Designing a minibinder for Azonexus bacteriohemerythrin

The target, bacteriohemerythrin from Azonexus, has this sequence: MQDLSYWERSYSVGNWMLDNQHRNILALCQQTMDRIADDLSFNSVGQELLVVTAEHFSAEEKVLELTGYVAFARHREEHRQCQTALAKMFADAHAGLITPEALSDYLPRWCMGHILESDRHFAPFIQRLH

The starting design is a 91-residue minibinder: SSSSSEEEEERERRRRELLEQLKELDDKQQELMEERTDLVKKVYKKAKKSGKSGSAEKAEEEVSEIYAKYRKKIKKLWKKMEEIFRKLLAL

Predicted starting complex, target first:
């Protein structure tokens, strides 16, 4: 994946609201990476990414609870771990404990590993509403 | 398989209406994200051209305000999408 802001059909979980939230997160991830590549501040876009990710996880959990997704508790715990990991990477980068390049290398793996790939496991439970 | 075909047609019509509403909200979100991106780019471009002491920090504050403003607008769209999702569940 070369540009996270380009939406691929395979990323869809079959729900417009969740897909739009994923697209927003991907765009903010790409913008963070672009700022880092240009050796520019990424404070504002990074803070926005953290906020919208927390809001997305909350909204997704509400949707999954409504559908009766069998692995809901596990997915909710993955959200907690994912949010904590992202927040720590940004905090460490701002404190100088890791390089901005390390953060930039992390972001695509974070996006693909949880936001896109893990969330596809619940797509069949949502798509029955499609 | 036959006793409720008129009700099934009405249910399918309502589903299509709800999906059309979601499409409109999706288009609006994409427009808002593009507007946000353009405004953020303009702020940073202005700060780069200025080169004055403190201009980068002031740009971050302005960008943060743009993000907060658009997040509020986008959240309103998500609330509407959530309401539509609940209606789809009820069909």

The binder lays two helices against the target. The first runs past target Trp16, Asn20 and Asn24 toward Arg35, and the second returns past target Ser44, Glu48 and Glu55 to Met17, Leu66 and Leu129. All structures and binding effects here are model predictions, not experimental findings.

Each trial alters the baseline, the best design so far, which is replaced only when a variant is predicted to bind better. Substitutions are always in the binder.

Do asparagine in place of Glu60 and lysine in place of Arg71 leave predicted binding better or worse? Worse. Glu60 formed a salt bridge with target Arg35 and hydrogen bonds with target Ser41 and Ser44, while Arg71 paired with target Glu48. Neither replacement holds a steady contact, although lysine keeps the charge, and the binder shifts.

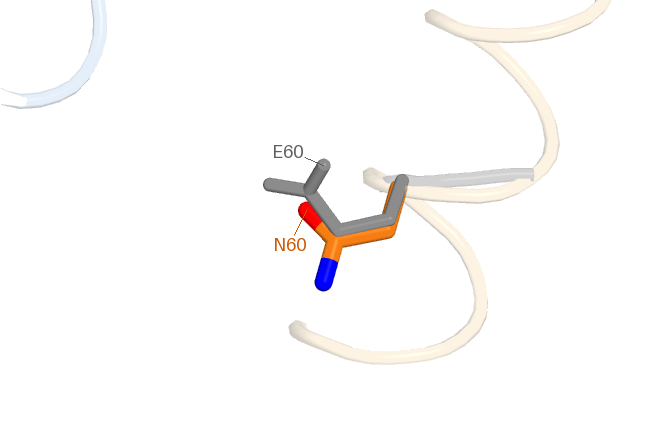
Asparagine in place of Glu60, superimposed with no target residue near enough to draw; close-ups show old side chains gray, new ones orange and target residues blue. Here and below, any dashes link polar atoms that lie close in one sampled model; the text follows the consensus of the predictions, so the two can differ.

Is predicted binding impaired by methionine in place of Lys23 and valine in place of Met81? Yes, impaired. They still rest against target Trp16 and Met17 respectively, so the contacts do not explain the loss.

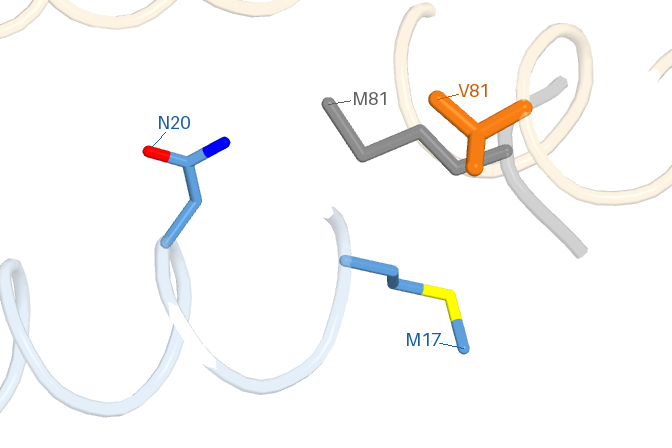
Valine in place of Met81, with target Met17 and Asn20.

Are tyrosine in place of Lys23 and aspartate in place of Tyr67 predicted to enhance affinity, reduce it or be neutral? They reduce it sharply. Tyr23 still meets target Trp16. Asp67 bonds with target Arg35 and Ser44 but gives up tyrosine's packing against target Leu28, Val45 and Glu48 and its hydrogen bond to Gln31. A short acid probably covers this patch poorly.

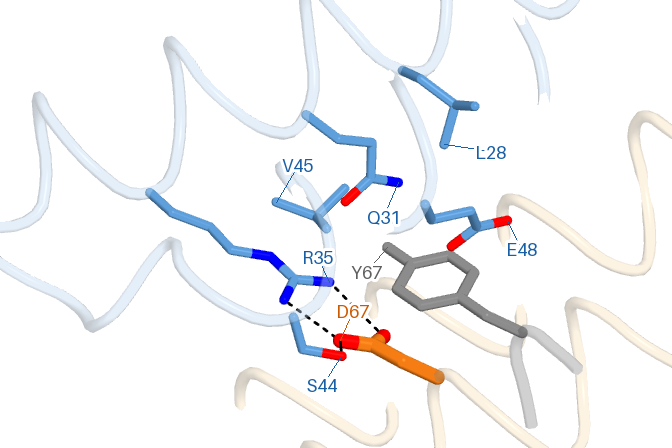
Aspartate in place of Tyr67, with target Leu28, Gln31, Arg35, Ser44, Val45 and Glu48.

With proline in place of Tyr67 and asparagine in place of Met81, is predicted binding better or worse? Far worse. Asn81 stays against target Met17, but of tyrosine's partners Pro67 reaches only target Glu48. Proline may also distort the second helix.

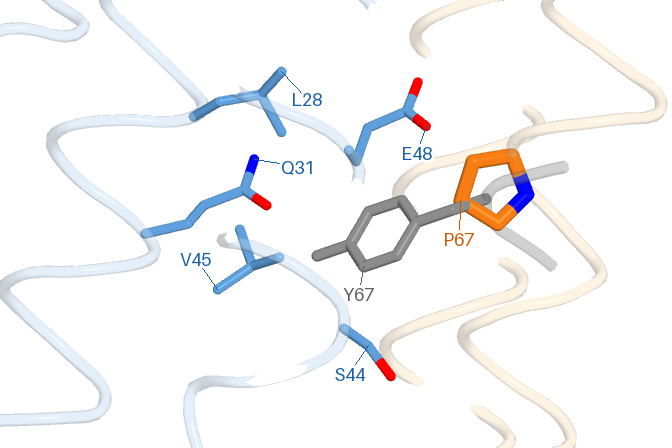
Proline in place of Tyr67, with target Leu28, Gln31, Val45 and Glu48.

Do serine in place of Met33 and valine in place of Arg71 impair predicted binding? Yes, severely. Ser33 loses methionine's packing against target Asn24, and Val71 merely grazes target Glu48 and Glu55, with no charge for a salt bridge. Both may be too short.

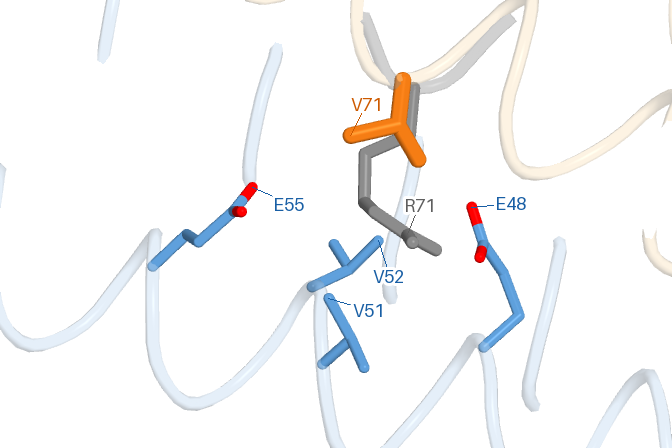
Valine in place of Arg71, with target Glu48, Val51, Val52 and Glu55.

What is the predicted effect on affinity of isoleucine in place of Met81 and leucine in place of Phe85? A reduction. Ile81 hardly reaches target Met17, and Leu85 settles against that methionine instead of target Leu129. Staying hydrophobic is apparently not enough, so shape may matter too.

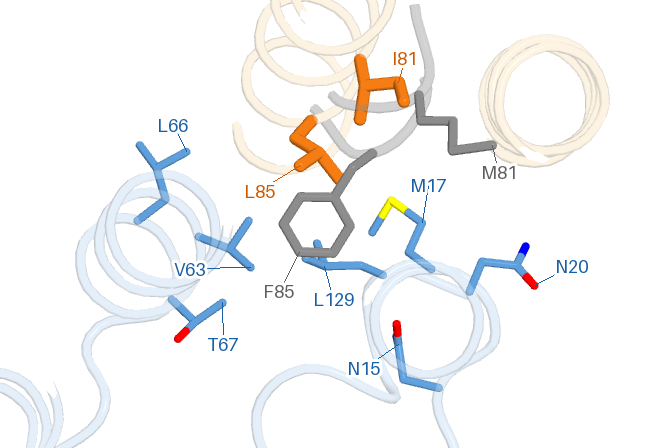
Isoleucine in place of Met81 and leucine in place of Phe85, with target Met17, Leu66 and Leu129.

Is predicted binding better or worse with tyrosine in place of Arg36 and isoleucine in place of Trp78? Far worse. Arg36 had hydrogen-bonded to target Asn24, and Trp78 had rested on target Gln21. The variant cannot be placed reliably on the target, so its contacts are unknown.

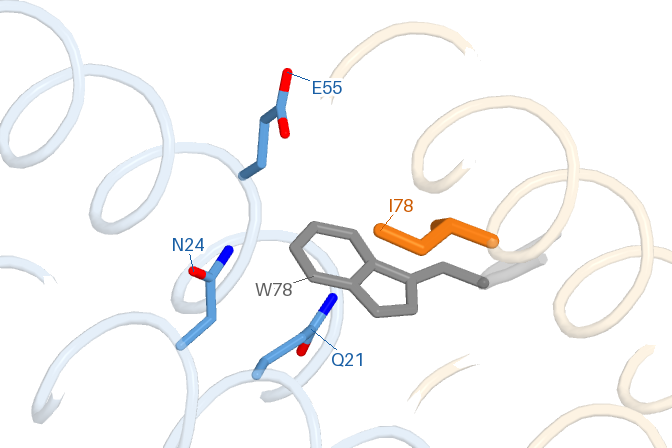
Isoleucine in place of Trp78, with target Gln21, Asn24 and Glu55.

Does predicted binding suffer with histidine in place of Glu60 and isoleucine in place of Arg71? Yes, greatly, and no dependable arrangement emerges. Removing the charges that complemented target Arg35 and Glu48 is a plausible cause.

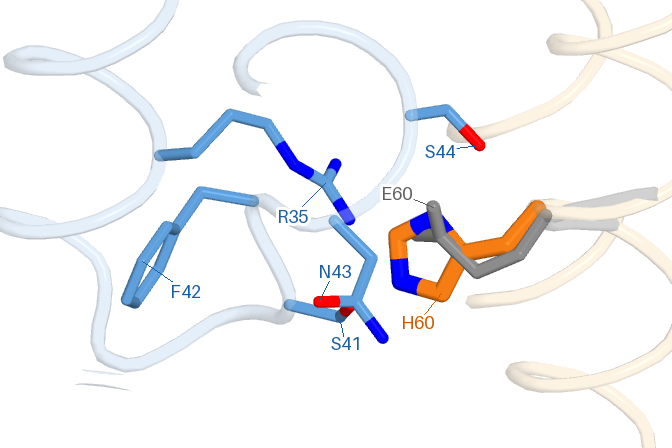
Histidine in place of Glu60, overlaid on the baseline complex near target Arg35, Ser41 and Ser44.

How should asparagine in place of Ser64 and leucine in place of Phe85 be classed for predicted affinity? As affinity-reducing. Asn64 turns a faint touch on target Ser44 into a hydrogen bond, and Leu85 meets target Met17 and Leu129. However, binder Val63 and Arg71 lose packing against target Ser44 and Glu48 respectively, which may outweigh the gains.

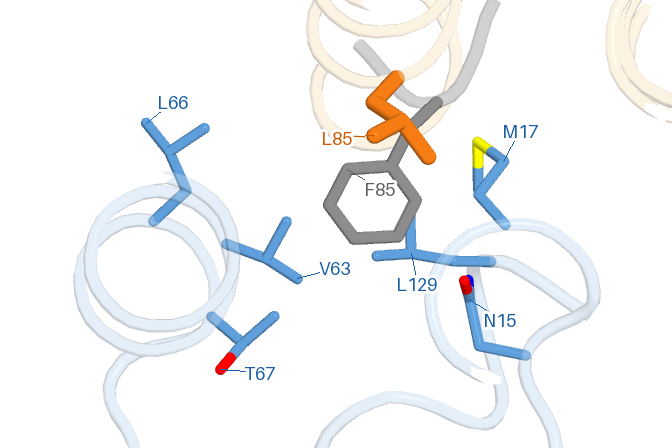
Leucine in place of Phe85, with target Met17, Val63, Leu66 and Leu129.

Do isoleucine in place of Thr37 and proline in place of Lys75 make predicted binding better or worse? Worse. The hydrogen bond to target Gln31 and the salt bridge to target Glu55 both fade to glancing contacts. Neither new side chain can form such bonds, and proline may strain the helix.

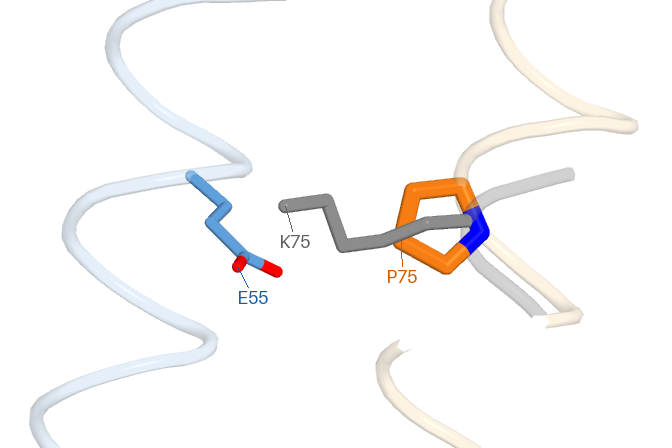
Proline in place of Lys75, with target Glu55.

Is predicted binding impaired by leucine in place of Glu60 and tyrosine in place of Arg71? Yes, heavily. Neither uncharged replacement finds a lasting partner, and the binder moves. The lost salt bridges to target Arg35 and Glu48 probably helped hold it in position.

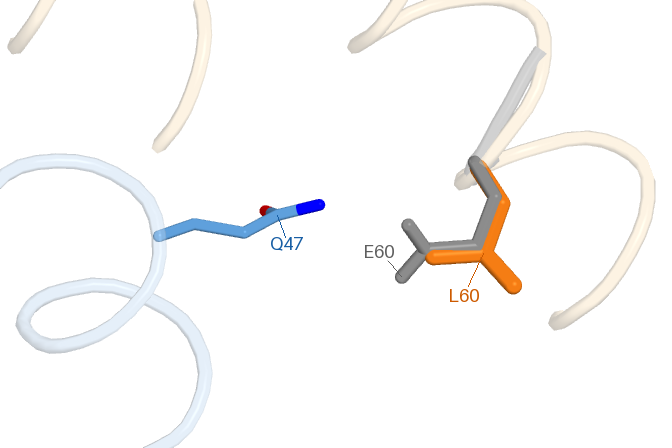
Leucine in place of Glu60, with the designs superimposed near target Gln47.

Are isoleucine in place of Leu22 and isoleucine in place of Arg36 predicted to enhance affinity, reduce it or be neutral? They reduce it greatly. Ile22 still lies against target Trp16, whereas Ile36 loses the hydrogen bond to target Asn24 and finds no stable substitute. That casts suspicion on position 36 without isolating it.

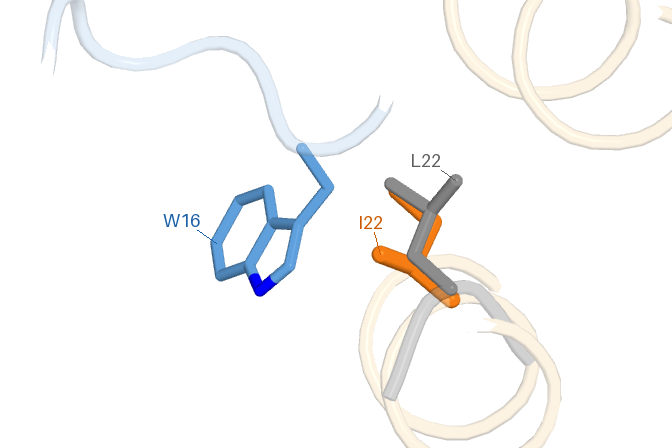
Isoleucine in place of Leu22, with target Trp16.

With glutamine in place of Asp26 and lysine in place of Tyr67, is predicted binding better or worse? Far worse, with no trustworthy placement on the target. Asp26 had touched target Trp16 and hydrogen-bonded to Asn20, and Tyr67 had covered the patch around target Val45. Either loss could be responsible.

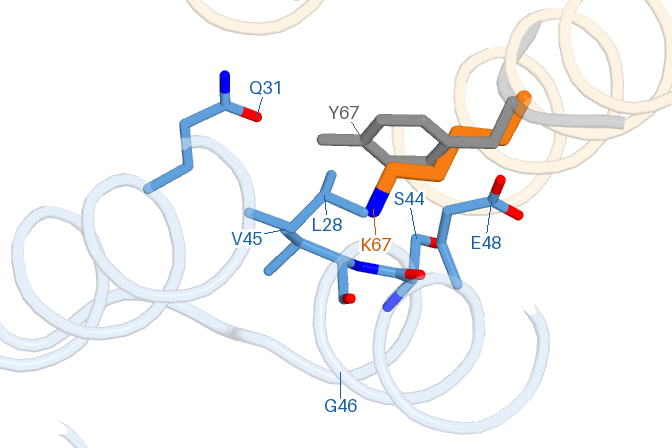
Lysine in place of Tyr67, overlaid on the baseline complex near target Gln31, Val45 and Glu48.

Do tyrosine in place of Arg36 and phenylalanine in place of Tyr44 impair predicted binding? Yes, drastically, and the binder's position becomes uncertain. Phenylalanine retains the ring that lay against target Arg35, so losing arginine's bond to target Asn24 seems the likelier cause.

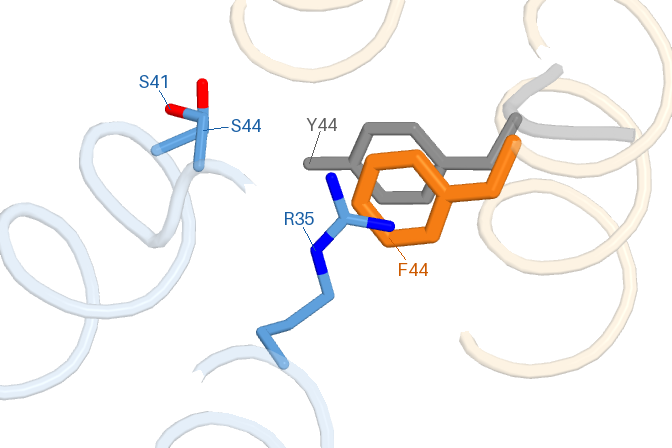
Phenylalanine in place of Tyr44, overlaid on the baseline complex near target Arg35, Ser41 and Ser44.

What is the predicted effect on affinity of arginine in place of Tyr67 and leucine in place of Lys75? About neutral, so the baseline stays. Arg67 preserves the hydrogen bond to target Gln31 and the packing against Val45 and Glu48, presumably through its length and polar tip. Leu75 forfeits the salt bridge to target Glu55, so opposing effects could be cancelling.

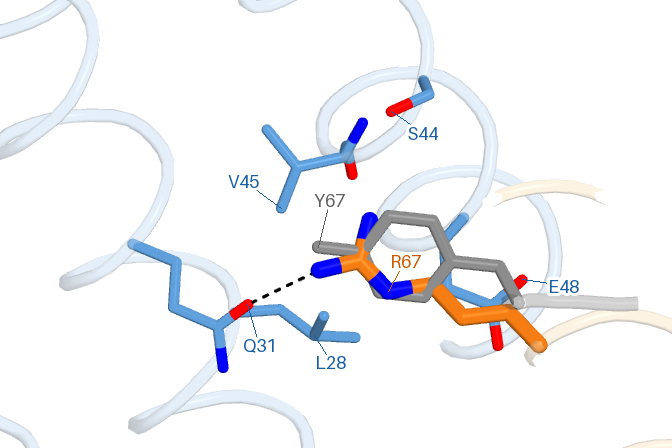
Arginine in place of Tyr67, with target Leu28, Gln31, Ser44, Val45 and Glu48.

Is predicted binding better or worse with threonine in place of Glu60 and leucine in place of Val63? Worse. Leu63 keeps valine's contact with target Ser44, but Thr60 only brushes that serine and loses the salt bridge to target Arg35. Binder Tyr67 also lets go of target Leu28 and Gln31.

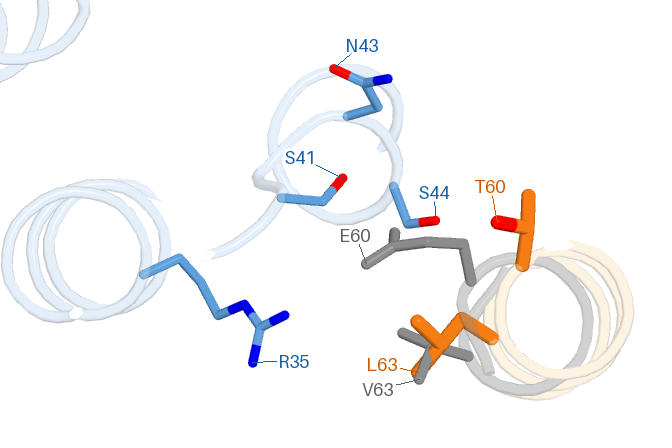
Threonine in place of Glu60 and leucine in place of Val63, with target Arg35, Ser41 and Ser44.

Is predicted binding impaired by isoleucine in place of Gln30 and histidine in place of Trp78? Not at all; it is enhanced, and this variant becomes the baseline. Ile30 gives up a hydrogen bond to target Asn20 and scarcely touches Arg23. Where tryptophan simply leaned on target Gln21, His78 packs against target Met17 and Gln21 and hydrogen-bonds to Asn20 and Gln21. The smaller polar ring may suit these amides, though neither substitution is tested alone.

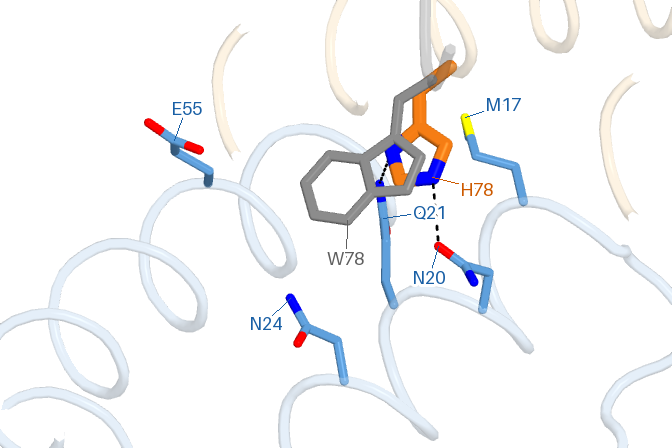
Histidine in place of Trp78, with target Met17, Asn20, Gln21, Asn24 and Glu55.

How should asparagine in place of Gln29 and arginine in place of Tyr67 be classed for predicted affinity? As affinity-enhancing, and both are carried forward. Asn29 adds a hydrogen bond to glutamine's packing against target Asn20. Arg67 leaves target Leu28 but hydrogen-bonds to Gln31 and Ser44 and still lies along Val45 and Glu48, while binder Glu60 trades its bonds to that serine for packing. Lys75 is intact this time, but Asn29 and the new baseline also differ from the earlier Arg67 trial, so the credit cannot be assigned.

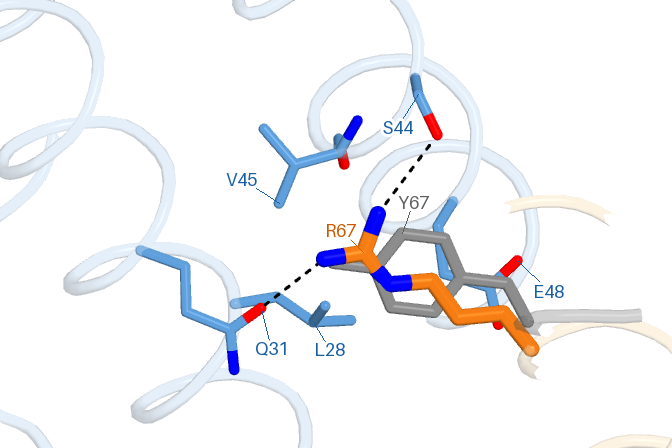
Arginine in place of Tyr67, with target Leu28, Gln31, Ser44, Val45 and Glu48.

The best design overall carries Asn29, Ile30, Arg67 and His78. Its modelled interface is confident, and it is predicted to bind far better than the start. Its sequence is: SSSSSEEEEERERRRRELLEQLKELDDKNIELMEERTDLVKKVYKKAKKSGKSGSAEKAEEEVSEIRAKYRKKIKKLHKKMEEIFRKLLAL

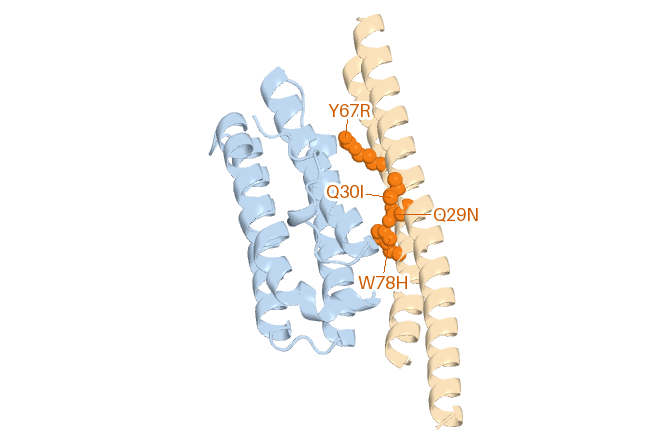
The final complex, with the target pale blue, the binder pale orange and the substituted side chains as orange spheres.

What does this target want from a binder? Because substitutions came in pairs, each preference is an inference. The predictions favor complementary charges: binder Glu60 against target Arg35, Arg71 against target Glu48 and, less certainly, Lys75 against target Glu55. They favor hydrogen-bonding side chains opposite the target's amides, with Asp26 and Asn29 at target Asn20, Arg36 at target Asn24 and His78 at target Gln21. Position 67 suits arginine or tyrosine, which can cover target Val45 and Glu48 while bonding to Gln31. Hydrophobic packing completes the interface, with binder Leu22 on target Trp16 and binder Met81, Phe85 and Leu89 on the patch formed by target Met17, Leu66 and Leu129.

The predictions weigh against replacing binder Arg36, Glu60 or Arg71, putting aspartate or lysine at position 67, swapping Met81 or Phe85 for the alternatives tried, and introducing proline into the second helix.